# Side-chain replacements in a minibinder against a PadR-domain protein

The target was a transcription regulator PadR N-terminal domain-containing protein from Gemmatimonadota.

Target sequence: MSPVRLTHATALILQALASGSRHGFQIMDVTGLASGTVYPVLRRLEREKAVASEWEDEDAAHEAGRRRRRIYGLTPSGQLLAEQARQRLAATQRVLAGGALGSMGPNGGRGG

Starting 72-residue minibinder: SAAEKRRLEDYQAISDILHHLVTQHGVPRKEAIKVMKKNIPNPKEFKKFKKEFEAQLKEYAEDTGISPEAFQ

Co-folded model of the target and the binder:
């Protein structure tokens, strides 16, 4: 089995967690991804031990007037992966801003 | 070298963008591969990135329960 693949969606989810998002709806809101992508990615990240999860404390949920929610957090290995994700997202922004996909043919694009 | 490293990073970024377009926006797998070939002119490098891209689509399909045929 290959290491965790840092697809664009996975990178966005890792950044949401690194920035303080803790549950599925919050992650969906911040990333703009649908539940059909977010939850399978979280499940895979948890299987690969980049993410850990637990149920929200029962008293905290009652104080907020809600049912308990699944709370996600980055493990130490997940924190390292999130740093790689940050770099991958920066590269995608660079490419989209004027790199190979958005520039003229062979003699266009960014130098270097 | 730094230049080679940046070039490979750009190819990876292209692959990441294309994976996102296929899985999230309905771009057909064949069209994504055509764009990848246009942007990765070295045949050996293209073959390497294509192989990884297709493996990642298969992994996504398995994780999400989507038929691999959905990306054609």
């Amino acid at each position: 089995m290959s290491p965790v693949r840092l697809t664009h969606a996975t990178a966005l989810i890792l950044q949401a967690l690194a920035s303080g998002s803790r549950h599925g709806f919050q992650i969906m809101d911040v990333t703009g991804l649908a539940s059909g992508t977010v939850y399978p990615v979280l499940r895979r990240l948890e299987r690969e031990k980049a993410v850990a999860s637990e149920w929200e404390d029962e008293d905290a949920a009652h104080e907020a007037g809600r049912r308990r929610r699944r709370i996600y957090g980055l493990t130490p290995s997940g924190q390292l992966l999130a740093e790689q994700a940050r770099q991958r997202l920066a590269a995608t922004q660079r490419v989209l801003a004027g790199g190979a996909l958005g520039s003229m043919g062979p003699n266009g694009g960014r130098g270097g | 070298s730094a230049a080679e490293k940046r070039r490979l990073e750009d190819y990876q970024a292209i692959s990441d963008i294309l994976h996102h377009l296929v899985t999230q926006h309905g771009v057909p797998r064949k069209e994504a591969i055509k764009v990848m070939k246009k942007n990765i002119p070295n045949p050996k490098e293209f073959k390497k990135f294509k192989k990884e891209f297709e493996a990642q689509l298969k992994e996504y399909a398995e994780d999400t329960g989507i038929s691999p045929e959905a990306f054609q």

The site combined target arginines (R5, R44, R47, R88, R94), a nonpolar patch (A91, V95, L96, L101) and a helical stretch around T37 and P40. All structures and binding effects were model predictions, and experiments might show otherwise. Replacements refer to the binder, and each design was compared with the baseline, the best design up to that point.

## 1. Y60K

Computed against the baseline, Y60K was strongly negative for binding. Y60, in binder helix 3, had hydrogen-bonded to target T37, and the variant could not be placed reliably. Lysine removed the aromatic ring and its hydroxyl and brought positive charge toward an arginine-rich surface, either of which could have been responsible.

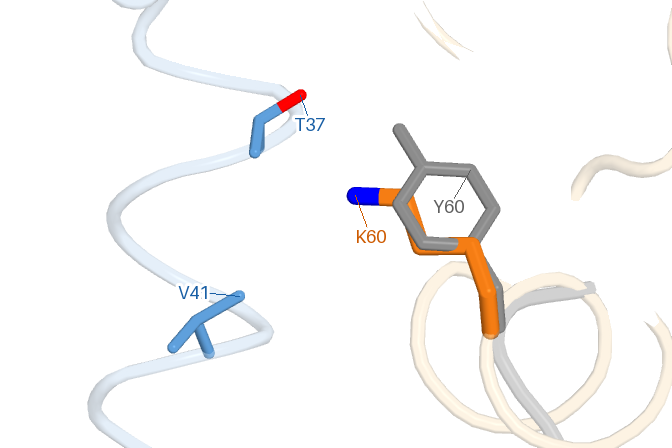
Y60K laid onto the earlier pose near target T37 and V41, with the old side chain gray, the new one orange and target residues blue. The close-ups each come from a single predicted structure, whose polar contacts are dashed; only those that persist from model to model count as bonds in the text.

## 2. E59K/D63N

E59K/D63N made predicted binding much weaker. In helix 3, E59 had formed a salt bridge with target R44, and D63 with R44 and R47. Reversing one charge and neutralizing the other probably undid this attraction, and no dependable complex emerged.

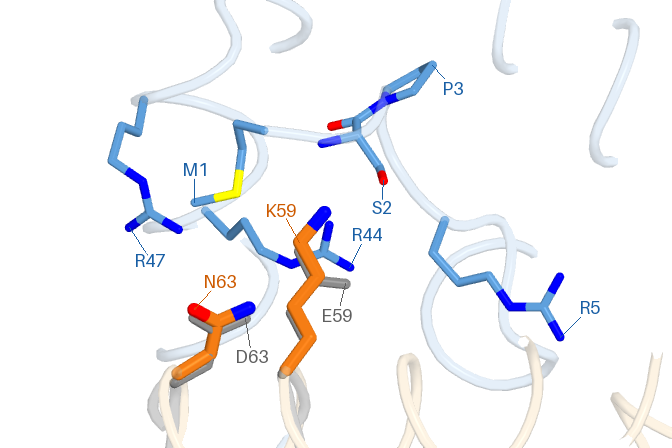
E59K/D63N laid onto the earlier pose near target R5, R44 and R47.

## 3. E9K

Where E9K was made, modelled affinity fell sharply. E9, in helix 1, had paired with target R94. The variant's position was uncertain, but lysine would likely repel that arginine, which already lay close to binder R6.

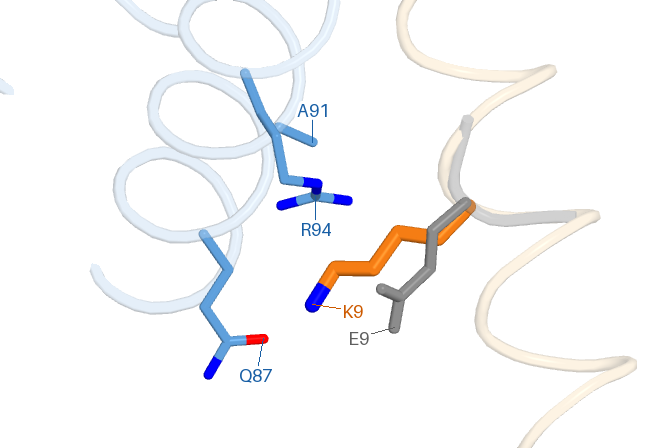
E9K laid onto the earlier pose near target Q87, A91 and R94.

## 4. Q12L/Y60L

With Q12L/Y60L in place, predicted binding was far weaker than for the baseline, and no arrangement was convincing. Q12, in helix 1, had rested against target R88, while leucine at position 60 could not hydrogen-bond to target T37. The result fitted a need for tyrosine, although Q12L may have contributed.

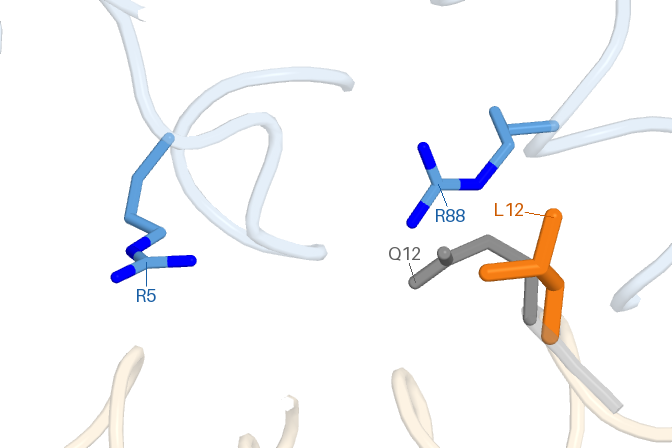
Q12L with target R5 and R88.

## 5. N39L/D63E

The computed effect of N39L/D63E was essentially flat. N39, in helix 2, had only grazed target A100 and L101, and leucine made no lasting contact. The longer E63 kept the salt bridge to target R44, exchanged R47 for R5, and reached P40 and V41. However, binder Q24 lost its hydrogen bond to target T37, and E59 no longer lay against target R44. Gains and losses may have cancelled, and the baseline was unchanged.

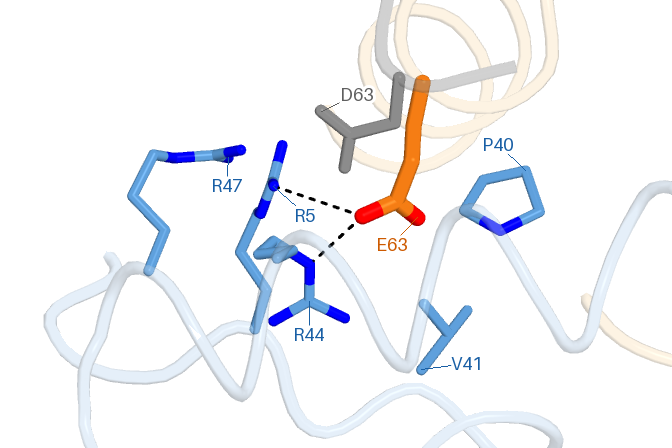
D63E with target R5, P40, V41, R44 and R47.

## 6. I17T

I17T made modelled binding much weaker. I17, in helix 1, had nestled among target T92, V95, L96 and L101. Smaller, polar threonine presumably covered this hydrophobic patch poorly, and the variant found no reliable placement.

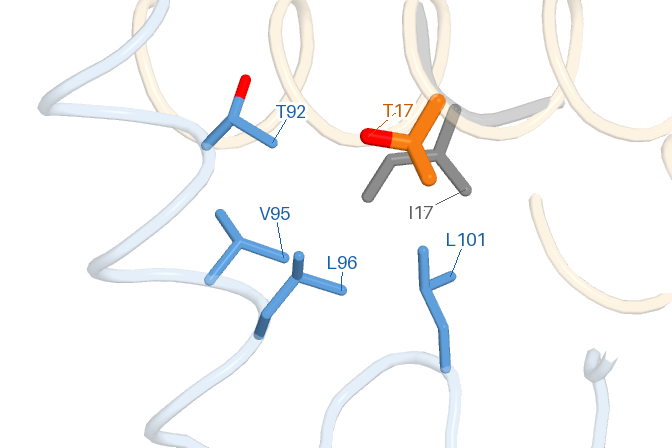
I17T with target T92, V95, L96 and L101.

## 7. D10A/Q24V

Where D10A/Q24V was made, predicted affinity dropped steeply. In helix 1, D10 had paired with target R94 and touched V95, while Q24 had lain against target L33 and hydrogen-bonded to T37. Neither new side chain could make those polar interactions, but the complex was too uncertain to show which loss mattered.

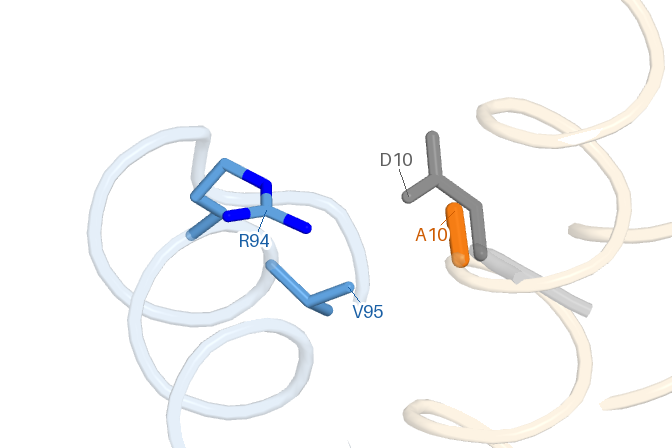
D10A with target R94 and V95.

## 8. D10E/Q24M

With D10E/Q24M in place, computed binding was far weaker than for the baseline, again without a trustworthy complex. Glutamate preserved the charge facing target R94 but lengthened the side chain, and methionine lacked the amide that had bonded to target T37. Both designs altering Q24 removed that amide, although a specific need for aspartate at position 10 would explain them equally well.

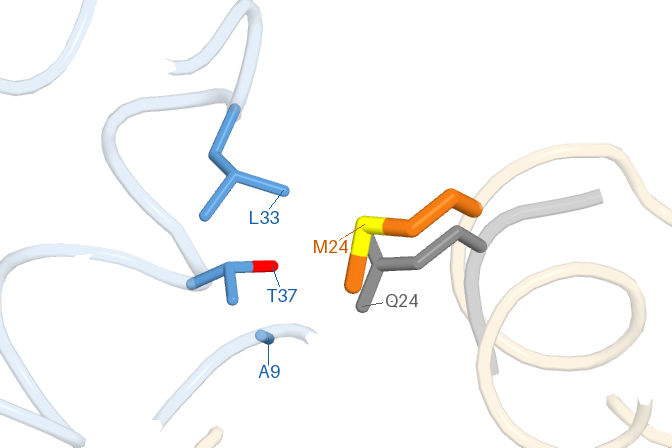
Q24M with target A9, L33 and T37.

## 9. A55E/Q56M

Computed against the baseline, A55E/Q56M was positive for binding. In helix 3, A55 had made no regular target contact, whereas E55 formed a salt bridge with target R5. Q56 had leaned on that arginine, and M56 lay against target T7 instead. Added charge pairing and nonpolar contact could both have helped, and the pair entered the baseline.

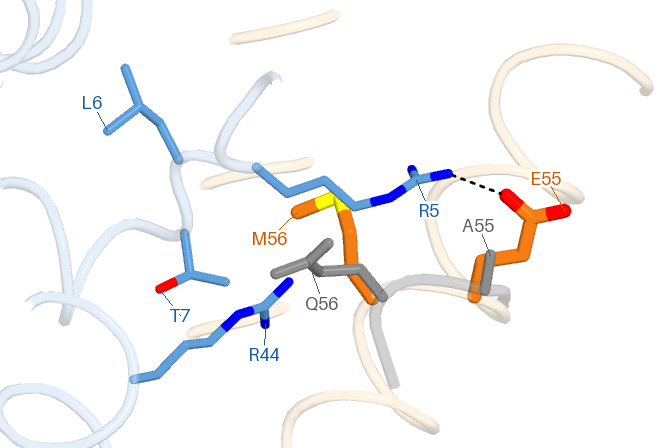
A55E/Q56M with target R5, L6, T7 and R44.

## 10. E59K

E59K made predicted binding much weaker, leaving the binder's position unresolved. In the new baseline, E59 had bridged target R5 and R44, so lysine probably turned attraction into repulsion. This reversal alone might therefore have accounted for design 2.

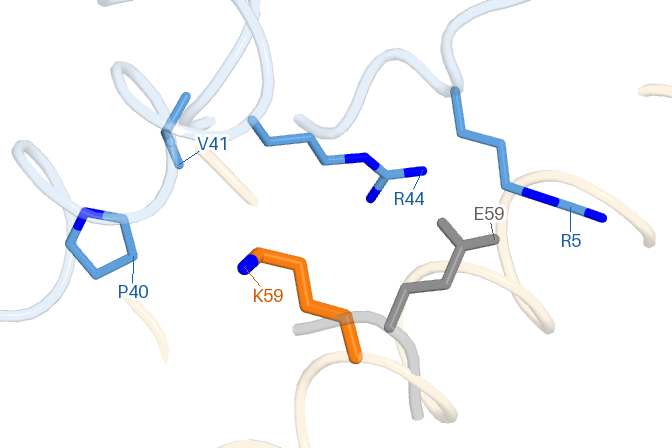
E59K laid onto the earlier pose near target R5, P40, V41 and R44.

## 11. S15V

Where S15V was made, modelled affinity climbed. Position 15, in helix 1, had no sustained target contact before or after, although binder M56 now also touched target R5. The benefit was presumably indirect, perhaps through better packing within the binder. V15 was carried forward.

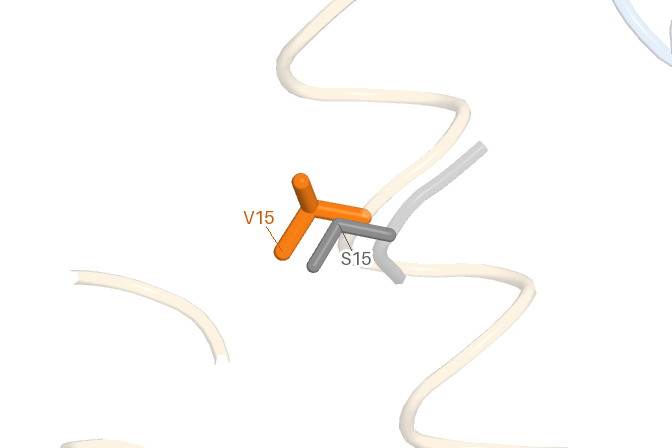
S15V, with no target residue close enough to be drawn.

## 12. R29Q/K58A

With R29Q/K58A in place, predicted binding was stronger than for the baseline. Neither position 29 (helix 2) nor 58 (helix 3) engaged the target in either design, so contacts did not explain the gain. Removing positive charge may have eased long-range repulsion from the target's arginines. Both replacements were retained.

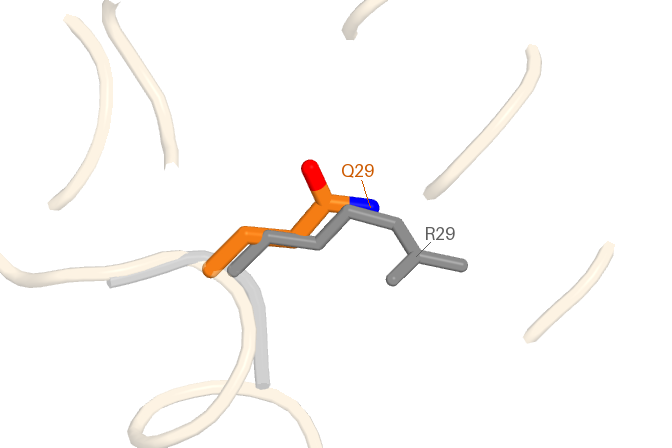
R29Q, with no target residue close enough to be drawn.

## 13. M56F

The computed effect of M56F was strongly negative for binding. Methionine had touched target R5 and T7, whereas phenylalanine kept only T7, and binder E52 lost its salt bridge to R5. The bulky, rigid ring may have disturbed the arrangement of acidic side chains around that arginine.

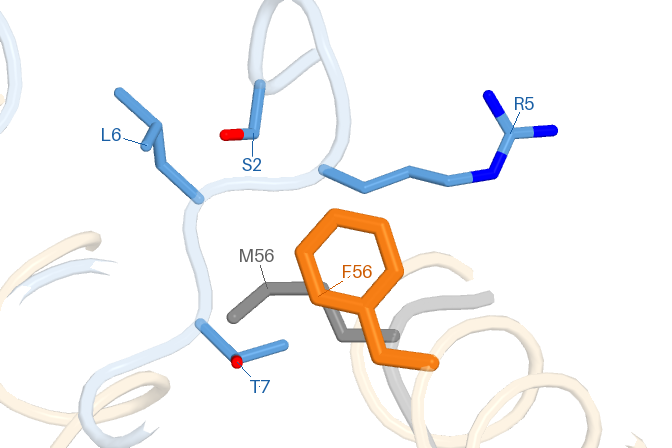
M56F with target S2, R5, L6 and T7.

## 14. D16N/E59Q

D16N/E59Q made modelled binding much weaker, with no well-defined complex. D16, in helix 1, had paired with target R88, and E59 with target R5. The amides kept roughly the same shapes, suggesting that charge itself mattered at one or both positions.

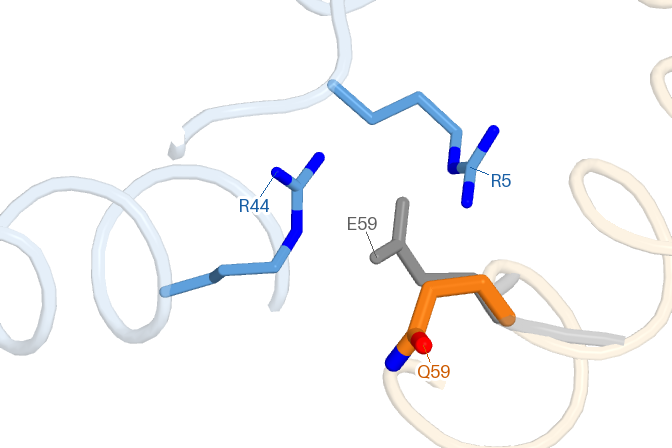
E59Q laid onto the earlier pose near target R5 and R44.

## 15. E31Y/D63E

Where E31Y/D63E was made, predicted affinity slipped, and the baseline was kept. Position 31, in helix 2, stayed clear of the target. E63 again reached target P40 and V41 and held R44 but gave up R47, while binder E59 lost contact with R44. Unlike in design 5, no bridge from E63 to target R5 compensated, although losing the charge of E31 could also have contributed.

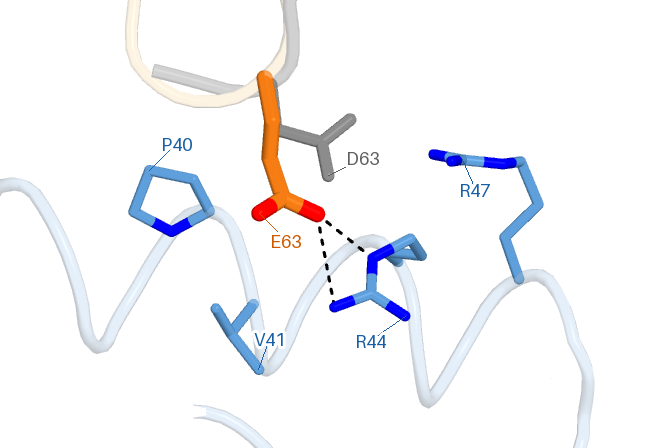
D63E with target P40, V41, R44 and R47.

## 16. I14L/E31D

With I14L/E31D in place, computed binding was weaker than for the baseline. I14, in helix 1, had touched target L101, but leucine did not, and position 31 remained outside the interface. Binder L18 also lost contact with target M104, and D63 its bridge to target R47. Altered branching at position 14 may have loosened the fit, though E31D was not tested separately.

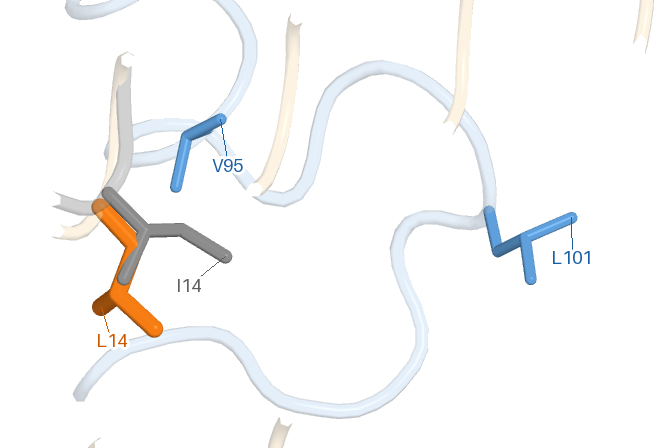
I14L with target V95 and L101.

## Final design and target preferences

The best design overall was design 12, carrying S15V/R29Q/A55E/Q56M/K58A. Its interface was modelled with confidence, and its predicted binding was far better than that of the starting design.

Final sequence: SAAEKRRLEDYQAIVDILHHLVTQHGVPQKEAIKVMKKNIPNPKEFKKFKKEFEEMLAEYAEDTGISPEAFQ

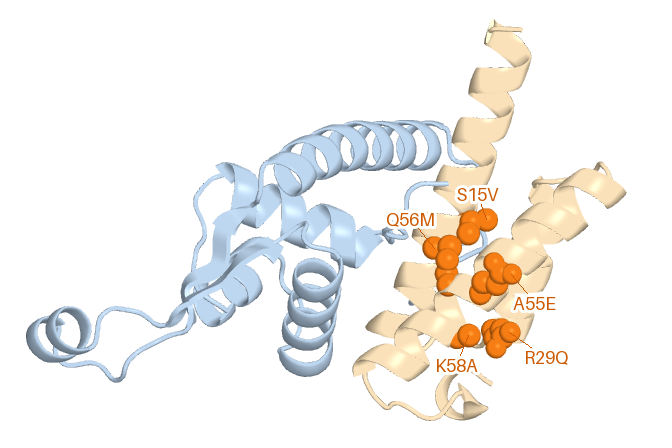
The final complex, with the target pale blue, the binder pale orange and side chains that differ from the start as orange spheres.

The predictions favored acidic binder side chains facing the target's arginines: D10 at R94, D16 at R88, E52, E55 and E59 at R5, and D63 at R44 and R47. They also favored hydrophobic coverage, with binder A13, I14 and I17 on the patch around target V95 and L101, and binder L18, L21, V27 and V35 against target M104. Binder Y60 and Q24 supplied hydrogen bonds to target T37, and flexible methionine suited position 56 better than phenylalanine. Away from the interface, V15 and the Q29/A58 pair were preferred.

The predictions argued most clearly against lysine at binder positions 9, 59 and 60, threonine at 17 and an aromatic ring at 56. Paired replacements further cautioned against neutralizing interface acids, removing the Q24 amide, or assuming that similar side chains were interchangeable at positions 10, 14 and 63.